Interviewer: What is the target?

Designer: A DinB family protein from a Calditrichota bacterium.

Interviewer: And the site?

Designer: A patch of loops and strands, met by the second and third helices of a minibinder. Every structure and binding effect here is predicted, not measured.

Interviewer: The target sequence is: MNVLIEQAQHVFSDFENISKRLPDAISQLNKGDRFRQVHDILTVLVIVQEEVVELRLNKILRAEHPYLPPIDINSLIEIRRTKNASIQELTDEFLNQRKSFLKLLGNLSPETWERTGFHEVEGHLTFRELVRRMNEKDGALVRKLDDLISQSAAT

The starting binder is: MTPEERAAAAFHEDLLARASPETRRRLRRVFALILASGVPPPLTISLLGQMFDHATERERARAQ

In silico complex, binder last:
């Protein structure tokens, strides 16, 4: 059993459960700090899906030892903010894209997990290590999201 | 030094000559890391080119 797939599935399941609570929790949030933090977390989750899955991991699947460009996360967040996506739009975008990615992970050969890309600071990074980092970041974000929603729902 | 290694070094020097000061610093660090990582020369040329193209594209985007 691939532990990293299991971890990714657990994080996604936690996010799915949270997403069912979001409409009610948001209706009780002021357009203030907590609303902004919820929106920022969802924005980062979508960015991770786009930049880790759609760009970096697909490069490793399609080529041998590709260059992995640095990610300018702050610029990407700013661009996303100008789009004014709703919390529901961000949630649906992440759910749909990540569900597809998890199906892909389940079909990969063991050899694929050891394929590498080259990062200009870190050197060689494996597909496995990039997924591990994705799980770590996603897990922290989902836990923070749950905490924020639990504070709001305490009424 | 093999002919392939000379070609990689020459390619790196060509990129340095065309690079902005920031990109030149990055190119020097990347080349040192590539050499320390045991990357073969044809992959070295490919990685340097990809890095330079990405940096150039980013610089154009910032200027706009």
């Amino acid at each position: 059993m691939n532990v990293l797939i299991e971890q990714a599935q657990h994080v996604f399941s936690d996010f799915e459960n949270i997403s069912k609570r979001l409409p009610d929790a948001i209706s009780q949030l002021n357009k203030g700090d907590r609303f902004r933090q919820v929106h920022d977390i969802l924005t980062v989750l979508v960015i991770v899906q786009e930049e880790v899955v759609e760009l970096r991991l697909n490069k490793i699947l399609r080529a041998e030892h590709p260059y992995l460009p640095p990610i300018d996360i702050n610029s990407l967040i700013e661009i996303r903010r100008t789009k004014n996506a709703s919390i529901q739009e961000l949630t649906d975008e992440f759910l749909n894209q990540r569900k597809s990615f998890l199906k892909l992970l389940g079909n990969l050969s063991p050899e694929t997990w050891e394929r590498t890309g080259f990062h200009e600071v870190e050197g060689h990074l494996t597909f496995r290590e990039l997924v591990r980092r994705m799980n770590e970041k996603d897990g922290a974000l989902v836990r923070k999201l749950d905490d924020l929603i639990s504070q709001s729902a305490a009424t | 030094m093999t002919p392939e290694e000379r070609a990689a070094a020459a390619f790196h020097e060509d990129l340095l000559a065309r690079a902005s000061p920031e990109t030149r610093r990055r190119l020097r660090r990347v080349f040192a890391l590539i050499l320390a990582s045991g990357v073969p020369p044809p992959l070295t040329i490919s990685l340097l080119g990809q890095m330079f193209d990405h940096a150039t594209e980013r610089e154009r985007a910032r200027a706009q």

Each mutant builds on the best design so far, the incumbent. Which is predicted to bind more tightly, V39L+M51F or the starting design?

Designer: Neither; they look equivalent. In the binder's loop, Leu39 rests on target His124, which valine only grazed. In helix 3, Phe51 keeps methionine's contact with target Tyr67 and adds Glu120. Binder Leu33 loses target Val121, perhaps offsetting those gains. The starting design stays.

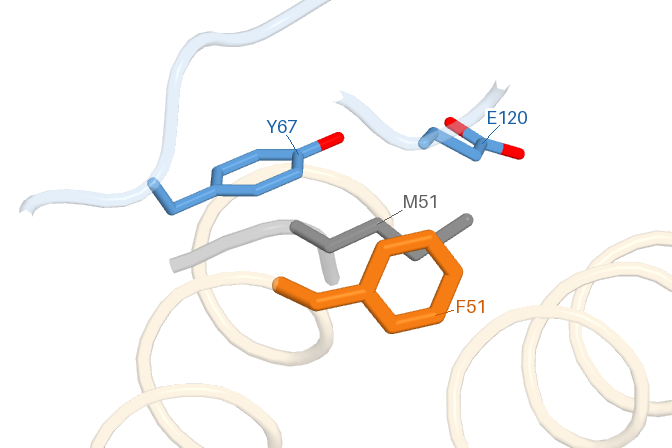
M51F beside target Tyr67 and Glu120, with the old side chain gray, the new one orange and target residues blue. Throughout, dashed lines are the polar contacts of just the one model drawn; the discussion ignores those that don't recur across predictions.

Interviewer: True or false: H54D would outperform the incumbent.

Designer: False, a tie is predicted. In helix 3, histidine lies against target Tyr67, Pro69 and Pro70. The smaller aspartate keeps only Tyr67, while binder Arg58 gains a hydrogen bond to the Pro70 backbone. It looks like an even trade, and the incumbent stands.

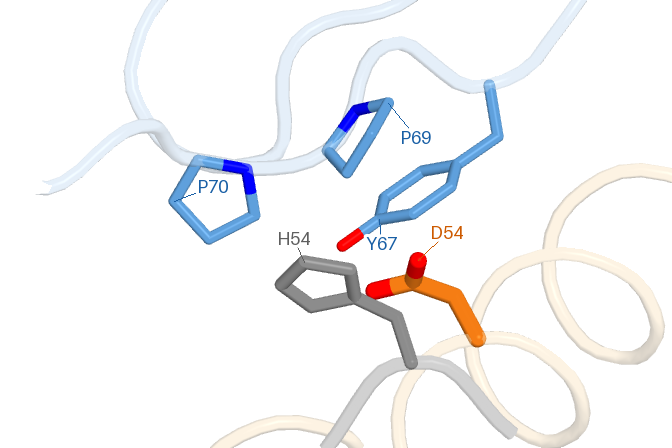
H54D with target Tyr67, Pro69 and Pro70.

Interviewer: Does R26K+L47K lose or gain affinity?

Designer: It is predicted to lose a great deal. In the incumbent, Arg26 of helix 2 forms a salt bridge with target Glu120, and Leu47 of helix 3 packs against target Tyr67 and Phe118. The mutant has no reliable pose. A charge against those rings is a plausible cause, though the replacements cannot be separated.

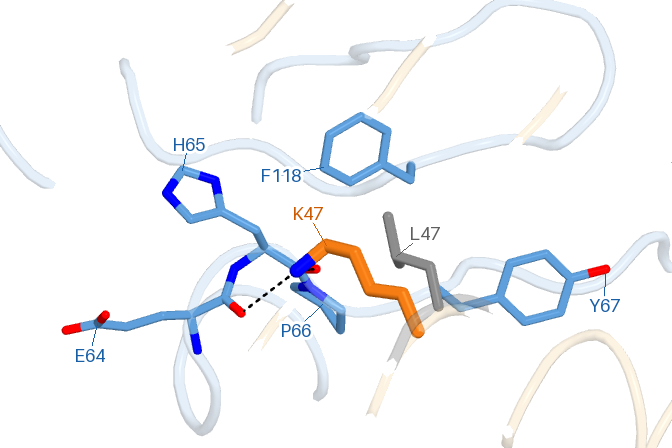
L47K near target His65, Tyr67 and Phe118.

Interviewer: Should I worry about what M51F+H54D does to binding?

Designer: No, it should enhance it. Phe51 offers target Tyr67 an aromatic partner, Asp54 touches Tyr67 and Pro69, and binder Arg58 again bonds to the Pro70 backbone, although binder Leu33 loses Val121. Both replacements have appeared in ties, so the benefit may depend on pairing them. This becomes the incumbent.

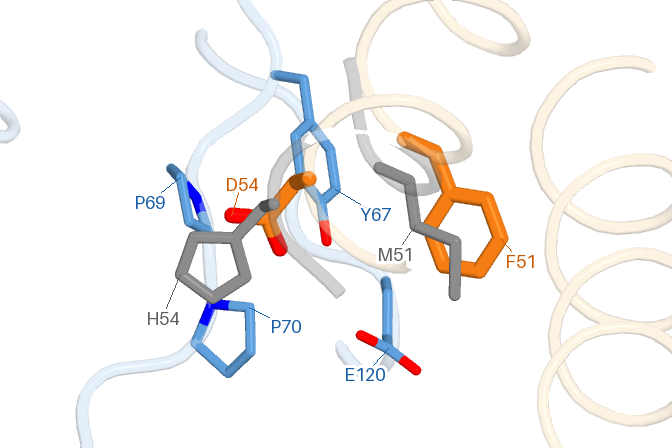
M51F+H54D with target Tyr67, Pro69, Pro70 and Glu120.

Interviewer: In what direction, if any, would I34L+L47K move binding?

Designer: Sharply downward, by prediction, with no dependable pose. Binder Ile34, in helix 2, normally sits against target Phe118. Leucine is a mild change there, whereas Lys47 again puts a charge into a nonpolar contact. That shared lysine is the likelier cause, though it never appears alone.

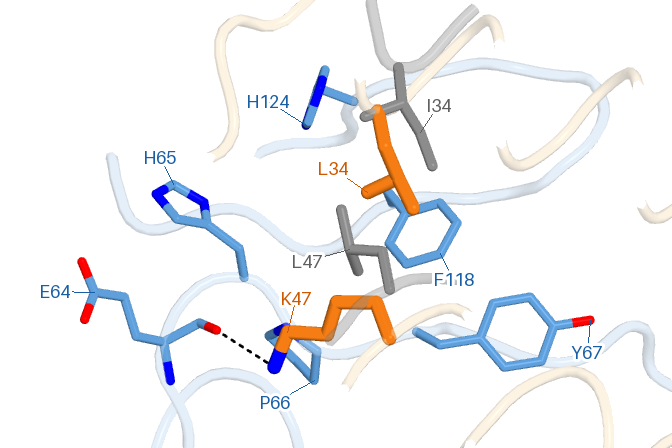
I34L+L47K near target Tyr67 and Phe118.

Interviewer: Identify the impact of Q50Y+R58H on binding strength.

Designer: Predicted strength falls steeply. These helix 3 positions each hydrogen-bond to the target's backbone and pack there, Gln50 at Tyr67 and Arg58 at Pro70. Stiff rings probably cannot reproduce that reach and geometry, but the mutant's placement is too uncertain to show it.

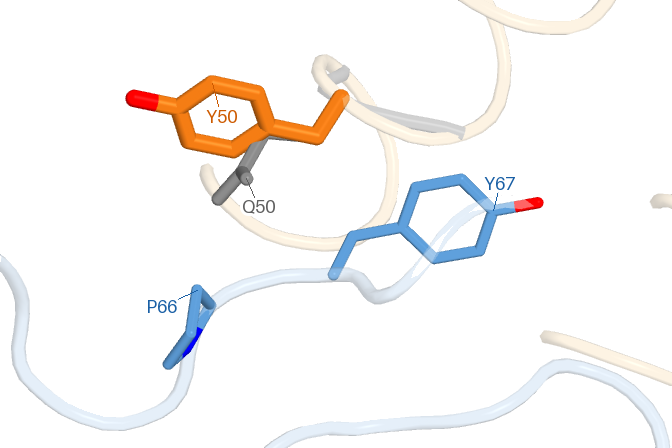
Q50Y near target Pro66 and Tyr67, with the mutant laid onto the incumbent's pose.

Interviewer: Which binds more tightly, Q50I or the incumbent?

Designer: The incumbent is expected to, by a wide margin; the mutant finds no convincing pose. This replacement isolates position 50. Isoleucine can pack, but its side chain cannot hydrogen-bond to the backbone of target Tyr67, which suggests that glutamine's amide is an anchor.

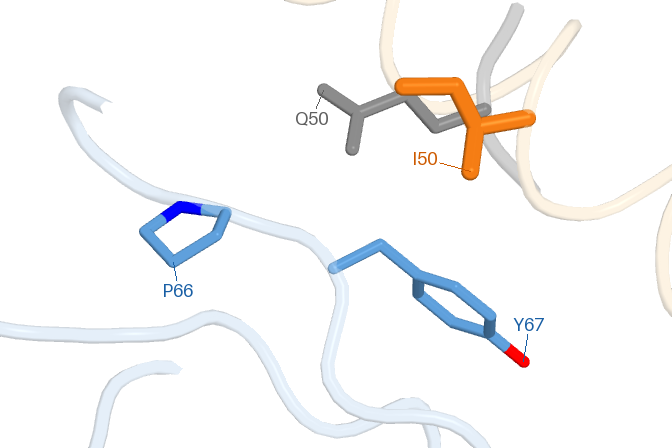
Q50I beside target Pro66 and Tyr67.

Interviewer: True or false: F51L+R58M would beat the incumbent.

Designer: False, it is predicted to fall far short, with no trustworthy pose. Leucine removes the ring facing target Tyr67, and methionine lacks the group that bonds to the backbone of target Pro70. Either could matter.

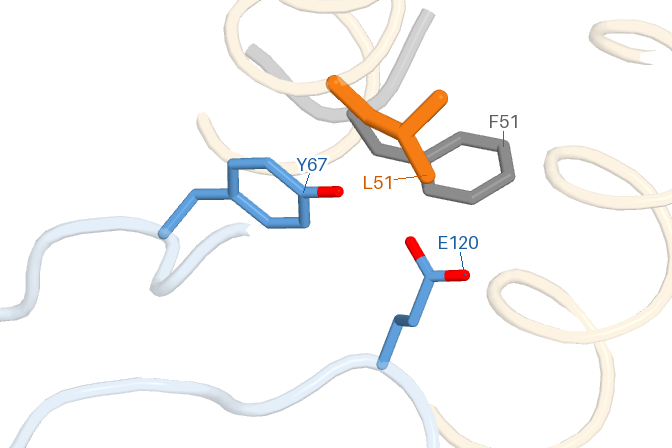
F51L with target Tyr67 and Glu120.

Interviewer: Is affinity gained or lost with V30P+D54S?

Designer: Much is lost in the prediction, and the pose is unresolved. Binder Val30 had touched target Phe118 and Glu120, and binder Asp54 had touched Tyr67 and Pro69. Proline may disrupt helix 2, since it lacks the backbone hydrogen a helix uses, but serine could contribute too.

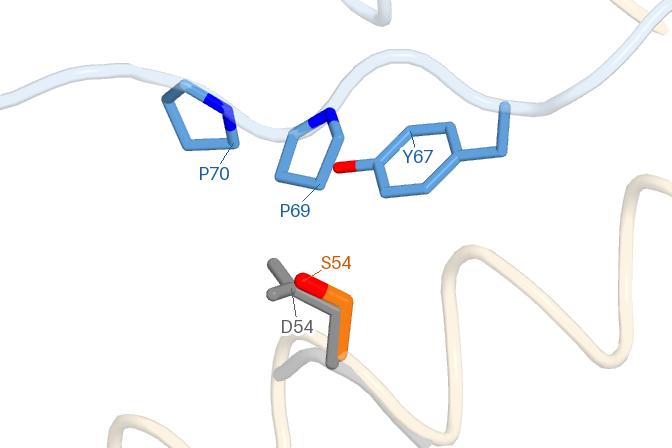
D54S near target Tyr67, Pro69 and Pro70, with the mutant laid onto the incumbent's pose.

Interviewer: Should I be concerned about I34V+Q50P?

Designer: Yes, binding is predicted to worsen greatly. Val34 still meets target Phe118 and Pro50 still meets target Tyr67, but the hydrogen bond to Tyr67's backbone is gone. That fits the other replacements at position 50. Proline may also strain helix 3, and the smaller valine may pack less fully.

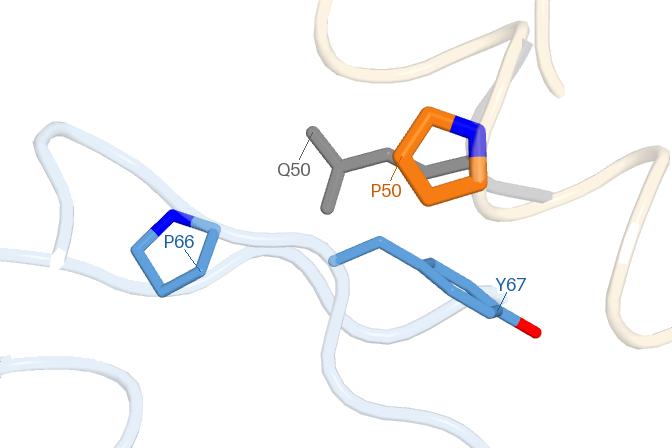
Q50P beside target Pro66 and Tyr67.

Interviewer: Which way, if any, would V30L move binding?

Designer: Upward, in the model. Leucine keeps target Phe118 and gives up Glu120. Binder Leu33 regains target Val121, while binder Ser37 picks up Phe118 and now bonds to target His124 through its backbone instead. Binder Asp54 loses Pro69. The longer, more helix-friendly side chain may seat helix 2 better. This mutant is the new incumbent.

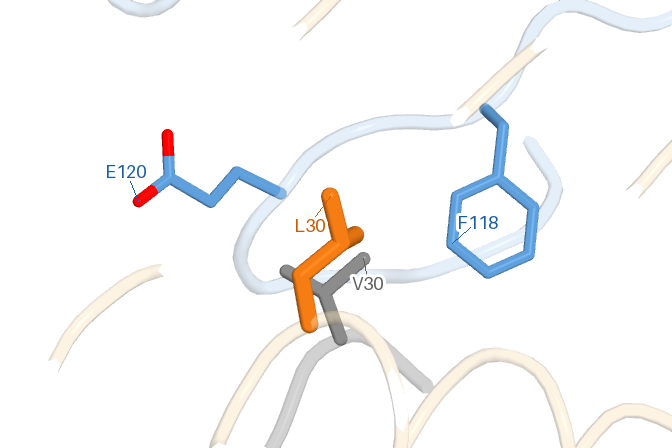
V30L with target Phe118 and Glu120.

Interviewer: What is the impact of L30M+S46R?

Designer: Predicted binding strength increases. Flexible Met30 reaches target Tyr67 and Glu120 as well as Phe118. In helix 3, Ser46 had no lasting contact, whereas the long Arg46 hydrogen-bonds to the backbone of target Glu64. Binder Asp54 and Arg58 regain packing on target Pro69 and Pro70, though binder Ser37 loses its new contacts. Either replacement could be responsible, and both carry forward.

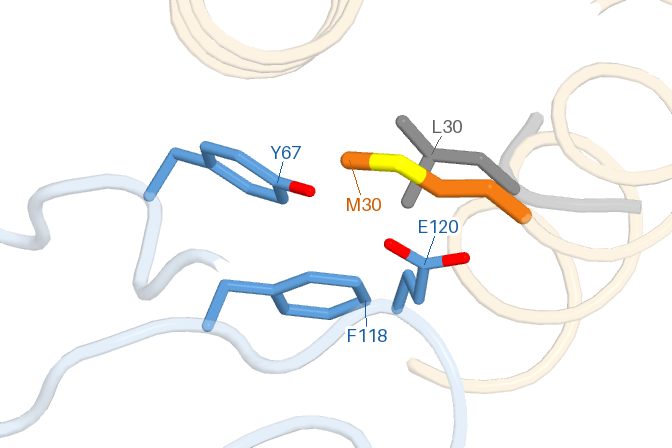
L30M with target Tyr67, Phe118 and Glu120.

Interviewer: Compare V39T+D54P with the incumbent: which binds more tightly?

Designer: The incumbent, and by far, in the prediction. Thr39 trades valine's packing on target Phe118 for a hydrogen bond to His124. Pro54 lets go of target Tyr67 and Pro69, and binder Arg58 loses Pro70. Binder Thr56 and Arg60 now meet Tyr67, and binder Glu59 forms a salt bridge with target Lys59. The shift suggests that proline distorts the end of helix 3, and the new contacts do not seem to compensate.

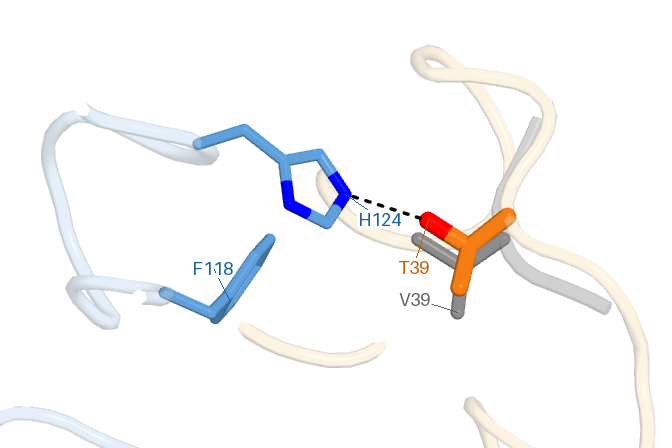
V39T with target Phe118 and His124.

Interviewer: True or false: I34M+R46E would outperform the incumbent.

Designer: False, it is expected to underperform. Met34 keeps the contact with target Phe118, but Glu46 loses arginine's bond to the backbone of target Glu64. A carboxylate cannot donate that bond and may be repelled by Glu64, so it is the likelier cause, although methionine may play a part.

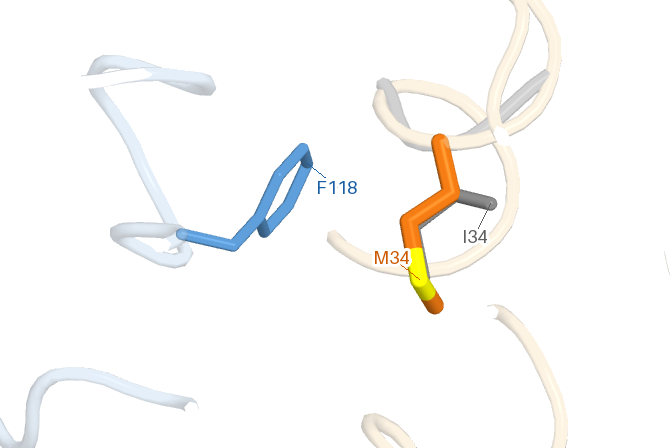
I34M beside target Phe118.

Interviewer: Does R26Q+L47I gain or lose affinity?

Designer: It loses heavily in the prediction, with no credible pose. Neutral glutamine cannot form the salt bridge with target Glu120. Isoleucine stays nonpolar, but branches closer to the backbone and may fit poorly against target Tyr67 and Phe118. Their shares are unknown.

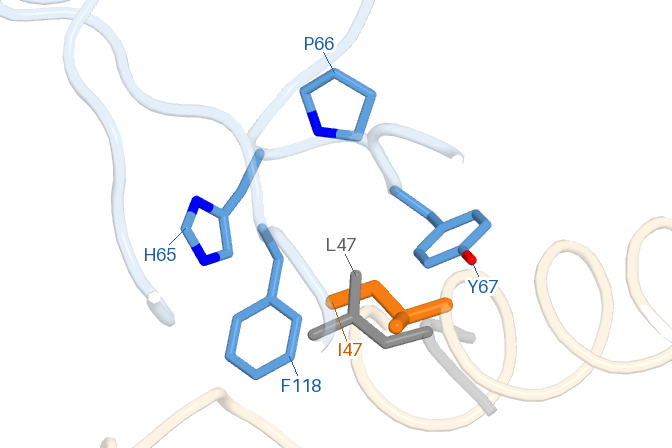
L47I near target His65, Tyr67 and Phe118.

Interviewer: Is V39L+F51H anything to worry about?

Designer: Yes, predicted binding is much worse. Leu39 keeps target Phe118 and adds His124. His51 keeps phenylalanine's contacts with target Tyr67 and Glu120 and adds a hydrogen bond to Glu120. These contacts do not explain the drop. Leu39 has appeared in a tie, so the cost of burying a more polar ring at 51 is one possibility.

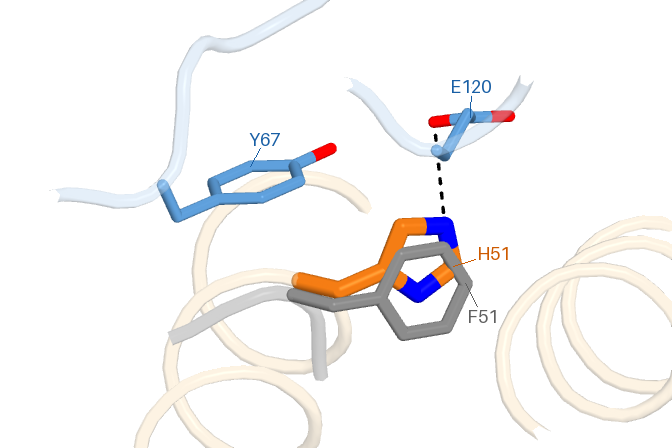
F51H with target Tyr67 and Glu120.

Interviewer: Which design comes out best overall?

Designer: The one carrying V30M+S46R+M51F+H54D. It is predicted to bind far better than the start, with a confidently modelled interface.

Its sequence is: MTPEERAAAAFHEDLLARASPETRRRLRRMFALILASGVPPPLTIRLLGQFFDDATERERARAQ

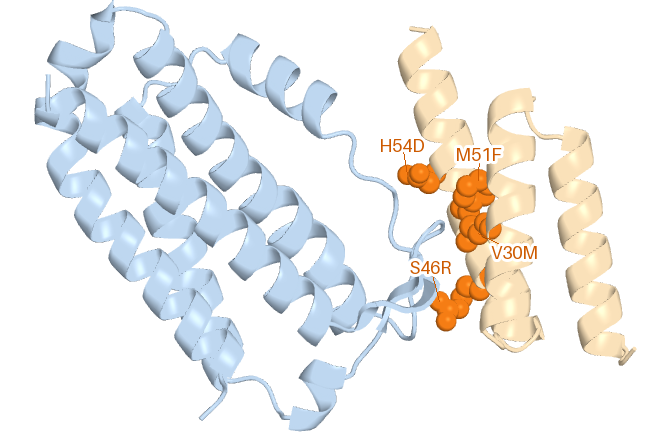
The final complex, with the target pale blue, the binder pale orange and side chains that differ from the start as orange spheres.

Interviewer: What does this target want from a binder?

Designer: The predictions favor nonpolar cover for target Tyr67 and Phe118. Binder Met30 and Leu47 touch both, Phe51 meets Tyr67, and Leu33, Ile34 and Val39 gather on Phe118. Binder Leu43 adds packing on target His65, and the small Asp54, paired with Phe51, fits by Tyr67 and Pro69.

Around that core, they favor long polar side chains. Binder Arg46, Gln50 and Arg58 hydrogen-bond to the target's backbone at Glu64, Tyr67 and Pro70, and binder Arg26 pairs with target Glu120. The evidence is cleanest for keeping glutamine at 50 and for going longer than valine at 30.

They disfavor prolines within these helices, lysine at 47, glutamate at 46, leucine or histidine in place of Phe51, and giving up Arg26 or Arg58, though each of those warnings comes from paired replacements.